Student: The target is a DUF7693 domain-containing protein from Pseudomonas: MTRESLSSREVCQILRDLALGTRSIQRISRQASPGIDAGQIRVEVDGWVLNLCQDQGTLTRCESCIAADGRSATFADWHRYGTDPVELLSTWERAQVEGLLADPQSVEARAI

The starting binder is a nanobody: EVQLVESGGGLVQAGGSLRLSCVASGIDVNRFNGAWYRQPPGNERDWVATIGARVIVYADSVKGRFTVSRDNAKNTLYLQMNSLEPEDTATYYCWDLWDEIWGQGTLVTVSS

Predicted complex (target, then binder):
Amino acid sequence: MTRESLSSREVCQILRDLALGTRSIQRISRQASPGIDAGQIRVEVDGWVLNLCQDQGTLTRCESCIAADGRSATFADWHRYGTDPVELLSTWERAQVEGLLADPQSVEARAI
Amino acid sequence: EVQLVESGGGLVQAGGSLRLSCVASGIDVNRFNGAWYRQPPGNERDWVATIGARVIVYADSVKGRFTVSRDNAKNTLYLQMNSLEPEDTATYYCWDLWDEIWGQGTLVTVSS
């Protein structure tokens, strides 16, 4: 481990930026695939990739994240020493993110 | 399935330049977001650079010497390496941010 750990506060800030609309989701996948378990939603935000866990529309935790600068961490890393990024969100912020994850038009537009 | 193939590695004198390529196949979009990592002999894999949807980020050790770019029409990422130093000797790997897939690597050896 030659790099600083990716903190839950840093990942939480990405989610807060989504809630405030200062960043947008560029790519989203809701289907299981290699690296994405059932019940996980993967999002790309400005070079960050987050795997988020959802239960019936409720965002429960951040399973893993790779930051734009190559640092990474998992729920196990954060939970051992603190709180995962989703638990750091306010109720309002979490509801905003949940709305974005459910809205098919929240993803940044692409050429057809 | 997504596959990544790196090329362009070789032996180069210190101060020289090389351009690495990473060609992706099986990608489902017109935008290849990825990262370059390198593994020096006997060491862990280190992050080099990331090119995302809106951001390009470099490790401090390569800023000003390395440039990452993308050709979406060819599903290819490039790493232009200038002013090479012996410590840049490593196997260079391409990483697909979204699919979380590694290439097989290309060896770069920088002689003094």
């Amino acid at each position: 481990m030659t790099r600083e750990s990716l903190s839950s506060r840093e990942v939480c800030q990405i989610l807060r930026d989504l809630a405030l609309g200062t960043r947008s989701i560029q790519r989203i996948s809701r289907q299981a695939s290699p690296g994405i378990d059932a019940g996980q939603i993967r999002v790309e935000v400005d070079g960050w990739v987050l795997n988020l866990c959802q239960d019936q529309g409720t965002l429960t935790r951040c399973e893993s994240c790779i930051a734009a600068d190559g640092r990474s961490a998992t729920f196990a890393d954060w939970h051992r020493y603190g709180t995962d990024p989703v638990e750091l969100l306010s109720t309002w912020e979490r509801a905003q993110v949940e709305g974005l994850l459910a809205d098919p038009q929240s993803v940044e537009a692409r050429a057809i | 399935e997504v596959q990544l193939v790196e090329s362009g590695g070789g032996l180069v004198q210190a101060g020289g330049s090389l351009r690495l390529s990473c060609v992706a196949s099986g990608i489902d979009v017109n935008r290849f977001n990825g990262a370059w990592y390198r593994q020096p002999p006997g060491n862990e894999r280190d992050w080099v650079a990331t090119i995302g949807a809106r951001v390009i980020v470099y490790a401090d050790s390569v800023k000003g010497r390395f440039t990452v770019s993308r050709d979406n029409a060819k599903n290819t990422l490039y790493l232009q390496m200038n002013s090479l130093e012996p410590e840049d000797t490593a196997t260079y790997y391409c990483w697909d941010l979204w699919d979380e897939i590694w290439g097989q690597g290309t060896l770069v050896t920088v002689s003094s």

Tutor: Every structure and binding outcome here is predicted, not measured.

Student: Numbering each chain sequentially, does V29A make the binder stick better?

Tutor: No, predicted binding stays roughly where it was. The binder's V29, in CDR1, packs against target R27, while alanine makes no lasting contact. That packing seems dispensable. The starting design remains the incumbent.

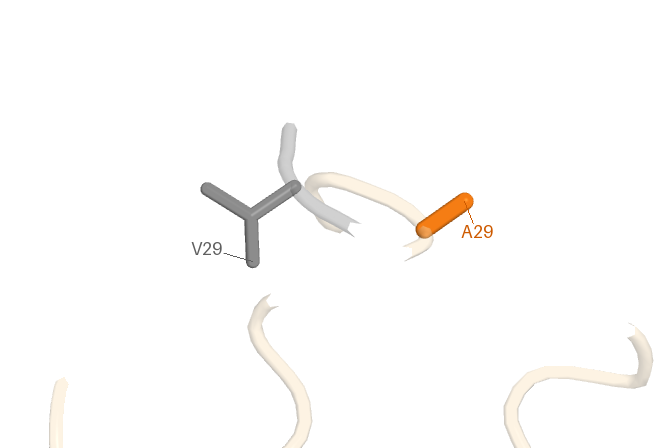
V29A with the old binder overlaid on the new pose, old side chain gray and new orange, and no target residue (blue in other close-ups) near enough to draw. In every panel, a dashed line is a polar contact in that particular model; the text counts only contacts that most of the models share.

Student: Does N33V reduce the binder's hold?

Tutor: No, the modelled hold becomes far firmer. In CDR1, N33 hydrogen-bonds to target E44 and packs against it; valine keeps only the packing. Elsewhere, binder L97 gains contact with target I66 and binder W98 with target V49, while binder R54 loses its salt bridge to target E108. A small nonpolar side chain may let CDR3 settle onto those hydrophobic residues, outweighing the lost polar bonds. This candidate becomes the incumbent.

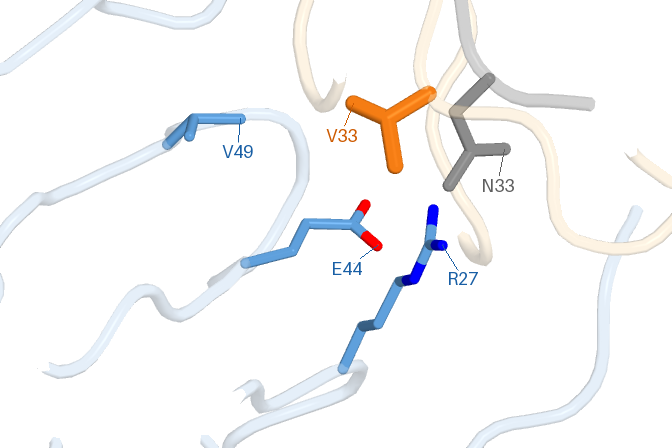
N33V with target R27, E44 and V49.

Student: Does L97Q+W98F bring a gain in affinity?

Tutor: No, predicted affinity falls sharply. In the incumbent's CDR3, L97 rests on target V49 and I66, and W98 lies across the target's strands. The candidate has no reliable pose, so its contacts are unknown, and this pair alone cannot tell us which mutation is responsible.

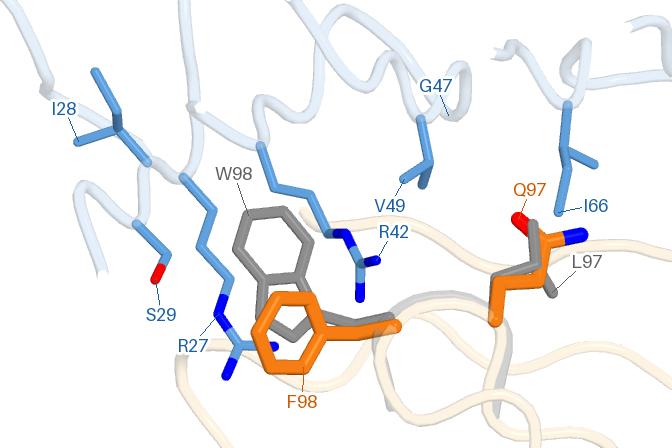
L97Q+W98F overlaid on the incumbent's pose, with target R27, R42, V49 and I66.

Student: Would you expect W98F alone to loosen the hold?

Tutor: Yes, it is predicted to loosen greatly. The binder's W98 packs against target R27, I28, S29, R42, V43, E44 and V49, and makes a backbone hydrogen bond with R42. With phenylalanine, no dependable pose emerges. It is still aromatic, but smaller and without the indole NH, so it probably cannot fill the same site.

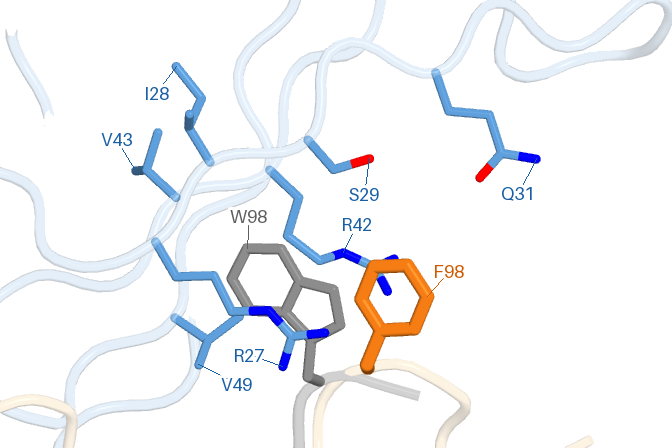
W98F overlaid on the incumbent's pose, with target R27, I28, S29, R42, V43 and V49.

Student: Does L97Q alone give better affinity than the incumbent has?

Tutor: No, computed affinity is much poorer, and the binder's placement becomes uncertain. Leucine suits the nonpolar surface of target V49 and I66. Burying an amide there is plausibly costly unless it finds hydrogen-bond partners. Either half of that pair is therefore damaging to this incumbent.

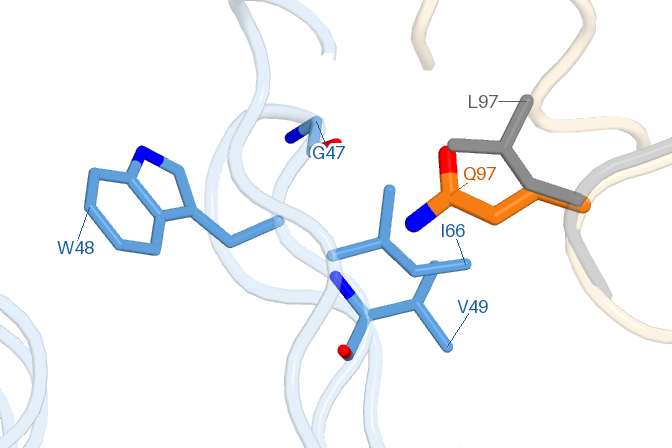
L97Q overlaid on the incumbent's pose, with target G47, W48, V49 and I66.

Student: What consequence does T50S have for binding?

Tutor: Predicted binding becomes much weaker. T50, in CDR2, hydrogen-bonds to the backbone of target A68 and packs against that loop residue. Serine retains the hydroxyl yet yields no trustworthy pose. Threonine's methyl group may supply packing and keep the hydroxyl oriented.

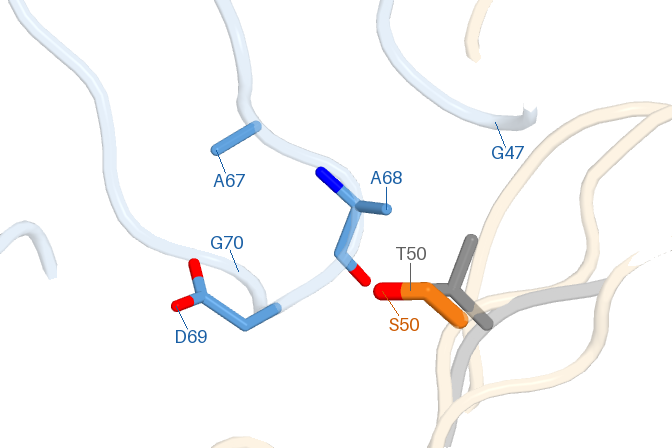
T50S overlaid on the incumbent's pose, with target A67, A68, D69 and G70.

Student: Does R54S help the binder stick?

Tutor: No, it makes modelled binding far worse. The incumbent's R54, in CDR2, hydrogen-bonds to target S24 and lies against Q26. The candidate finds no settled position, perhaps because serine is too short to reach either.

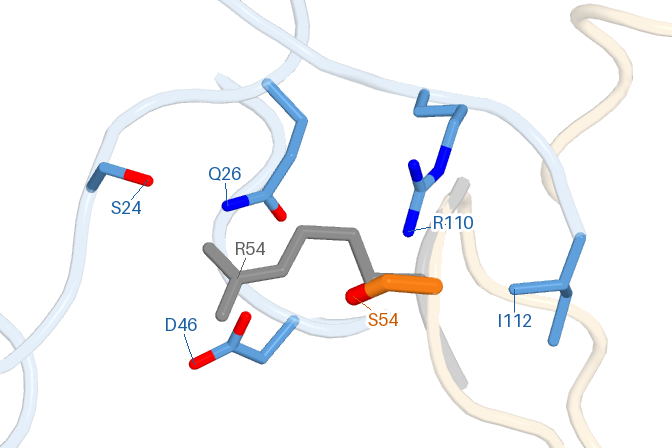
R54S overlaid on the incumbent's pose, with target S24, Q26, D46, R110 and I112.

Student: Does I56P weaken the hold?

Tutor: Yes, the predicted hold is greatly reduced. I56, also in CDR2, packs against I112 at the target's C-terminus, and the proline version cannot be placed with confidence. Proline removes a backbone NH and restricts the chain, so it may distort CDR2 besides disturbing that contact.

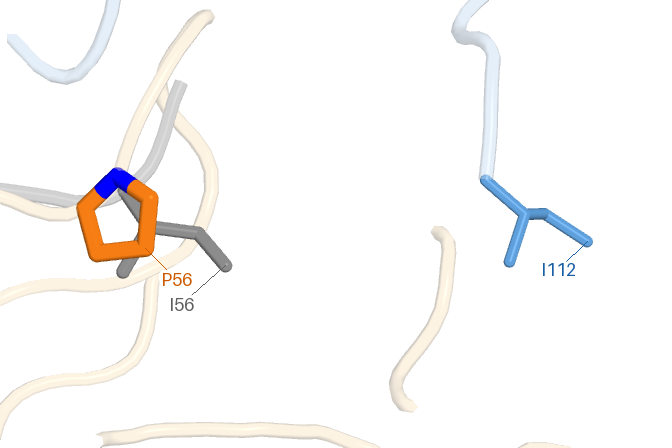
I56P with target I112.

Student: Is R31W a gain-of-affinity mutation?

Tutor: No, it cuts computed affinity steeply. The binder's R31, in CDR1, sits near target R27, another positive charge. Removing that repulsion might seem helpful, but tryptophan gives no credible pose. The contacts do not explain this, though a bulky ring may fit poorly there.

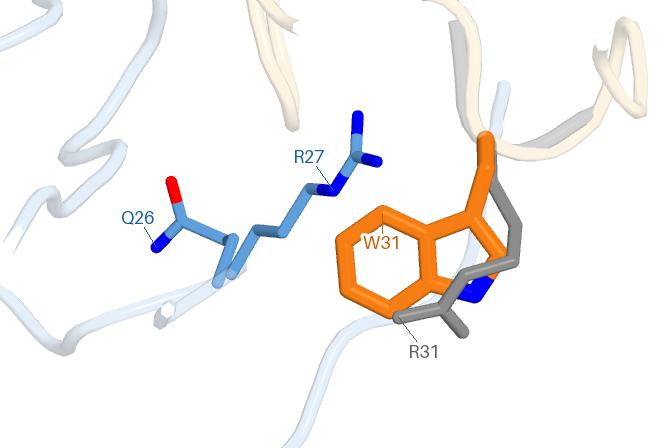
R31W overlaid on the incumbent's pose, with target Q26 and R27.

Student: Would you expect W98L to loosen the hold?

Tutor: Yes, the modelled hold is far looser, with no reliable pose. Leucine is hydrophobic but lacks the broad, flat ring that reaches from target R27 to V49. Together with phenylalanine, it suggests that this site needs tryptophan's size and shape.

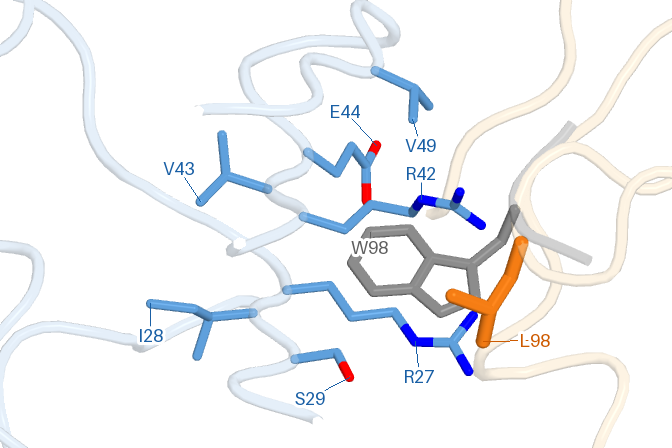
W98L overlaid on the incumbent's pose, with target R27, I28, S29, R42, V43, E44 and V49.

Student: Does N30Y give better affinity than the incumbent has?

Tutor: No, predicted affinity is much poorer. N30, in CDR1, only grazes target A111, and tyrosine leaves the binding position unresolved. So faint a contact cannot account for the drop; an effect on the loop's shape is one possibility.

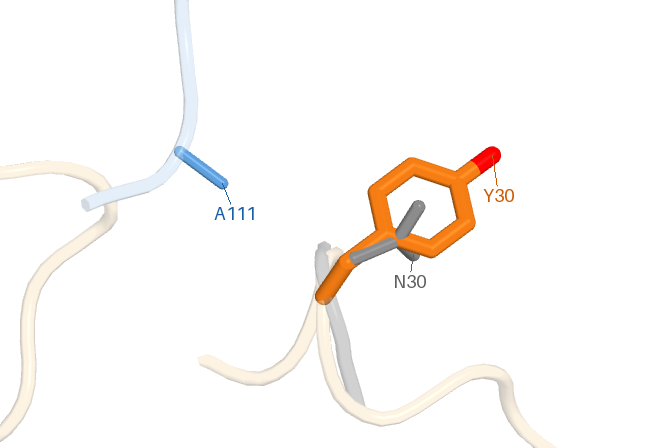
N30Y overlaid on the incumbent's pose, with target A111.

Student: What does G52N do to binding?

Tutor: Computed binding becomes much weaker. G52, in CDR2, brushes target E44, G47 and I112. Asparagine adds a hydrogen bond to E44, while the binder's neighboring A53 loses its backbone hydrogen bond to E44 and its packing on target Q26. The loop appears to shift, although these contacts alone do not establish why the cost is so large.

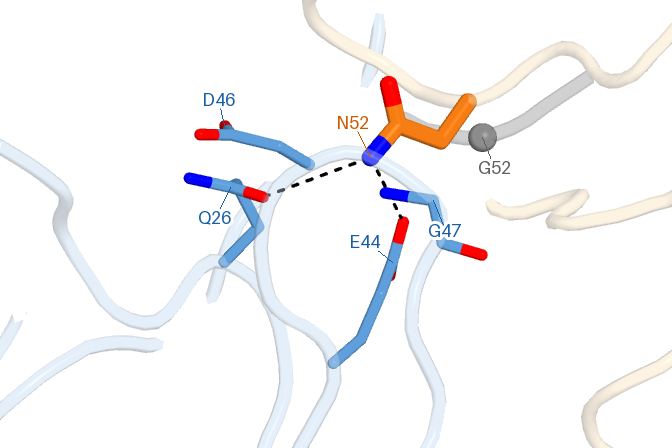
G52N with target Q26, E44, D46 and G47.

Student: Does G52S+L97Q make the binder stick better?

Tutor: Yes, predicted binding improves greatly, and this candidate becomes the incumbent. The binder's S52 makes only light contact with target E44, D46 and G47. Its Q97 keeps leucine's packing on target V49 and I66 and adds hydrogen bonds to the backbone of G47 and A67. Binder V33 also gains contact with target G47, and binder E100 with I66.

L97Q alone is damaging, so its effect depends on position 52. Serine may adjust the fit so that the amide finds partners, but without a G52S-only candidate the credit belongs to the pair. Binder A53 loses the same contacts as with G52N, so that loss by itself does not explain asparagine's result.

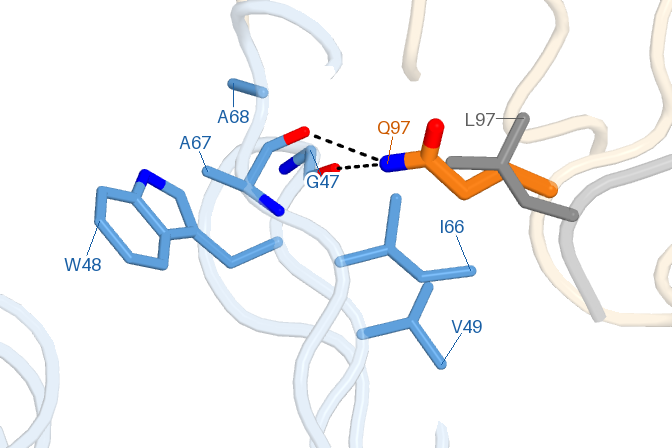
L97Q in the G52S+L97Q candidate, with target G47, V49, I66 and A67.

Student: Does S52R+W98D reduce the hold?

Tutor: Yes, the predicted hold drops steeply, and no dependable pose remains. Arginine puts a long side chain where serine just skims target E44, D46 and G47. Aspartate replaces the binder's broadest packing residue with a small charge near target E44. The other replacements of W98 make it a likely culprit, but the two effects are not separated.

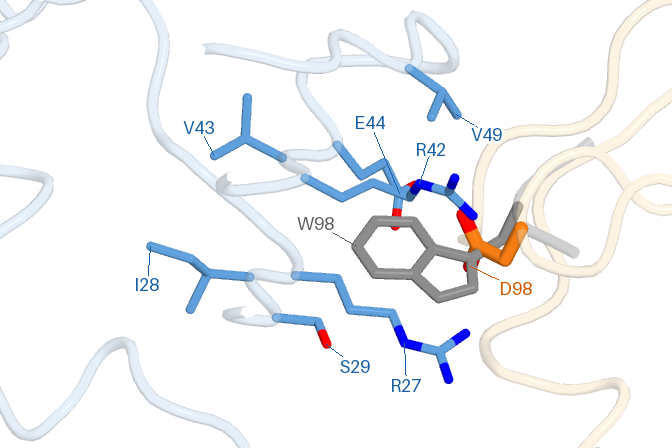
W98D in the S52R+W98D candidate, overlaid on the incumbent's pose, with target R27, R42, E44 and V49.

Student: Is D99S a gain-of-affinity mutation?

Tutor: No, modelled affinity falls a long way. D99, in CDR3, has only marginal contact with target R42, yet serine leaves the pose in doubt. The contacts offer little explanation. Aspartate may contribute charge attraction or support the loop carrying W98.

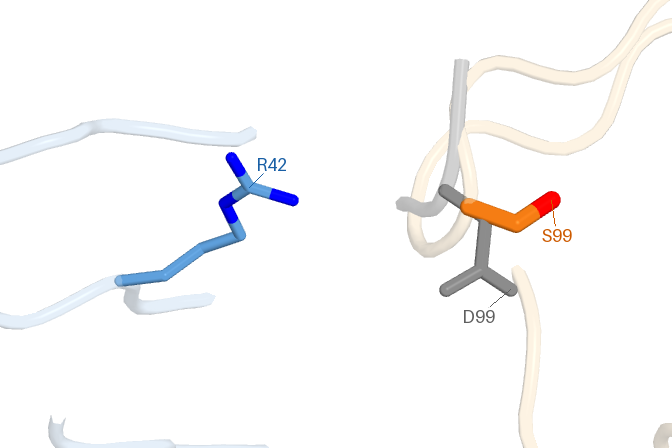
D99S overlaid on the incumbent's pose, with target R42.

Student: Would you expect R54N+Q97F to loosen the hold?

Tutor: Yes, the computed hold loosens greatly, again without a trustworthy pose. Asparagine shortens the side chain that rests on target Q26. Phenylalanine could pack against target V49 and I66, but its ring cannot reproduce glutamine's hydrogen bonds to G47 and A67. Either mutation, or both, could be responsible.

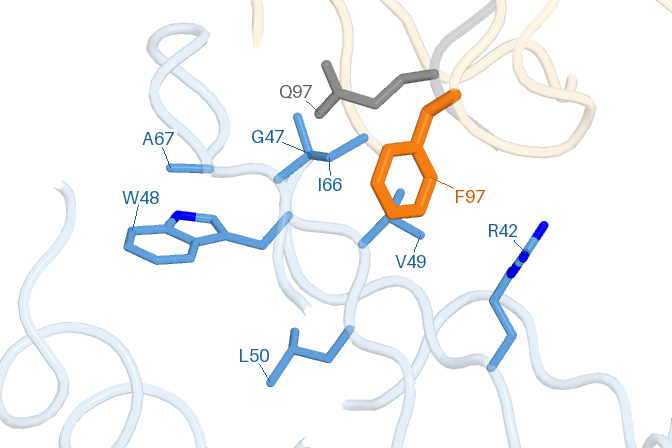
Q97F in the R54N+Q97F candidate, overlaid on the incumbent's pose, with target G47, V49, I66 and A67.

Student: Which design comes out best?

Tutor: The one carrying N33V+G52S+L97Q, which has a confidently modelled interface and is predicted to bind far better than the start: EVQLVESGGGLVQAGGSLRLSCVASGIDVNRFVGAWYRQPPGNERDWVATISARVIVYADSVKGRFTVSRDNAKNTLYLQMNSLEPEDTATYYCWDQWDEIWGQGTLVTVSS

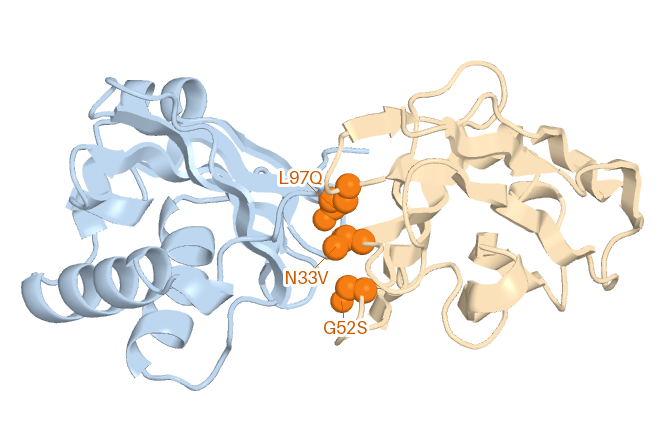
The final complex, target pale blue and binder pale orange, with side chains that differ from the start as orange spheres.

Student: What does this target want from a binder?

Tutor: The predictions favor tryptophan at binder position 98, spread over the target's strands at R27 to S29, R42 to E44 and V49. Beside it they favor glutamine at 97, packing on target V49 and I66 while bonding to nearby backbone, but only with serine at 52 among the combinations tried.

They also favor a small nonpolar valine at 33 against target E44 and G47, threonine at 50 bonding to the A68 backbone, and a long arginine at 54 along Q26. The binder's W47 on target D69 and G70, V55 on D46 and E100 on I66 complete the interface, though none is tested by mutation.

The predictions argue against shrinking binder W98, T50 or R54, putting large aromatics at 30 or 31, and using asparagine at 52, proline at 56 or serine at 99. Light contact does not make a position free to change, and an added hydrogen bond does not guarantee better predicted binding.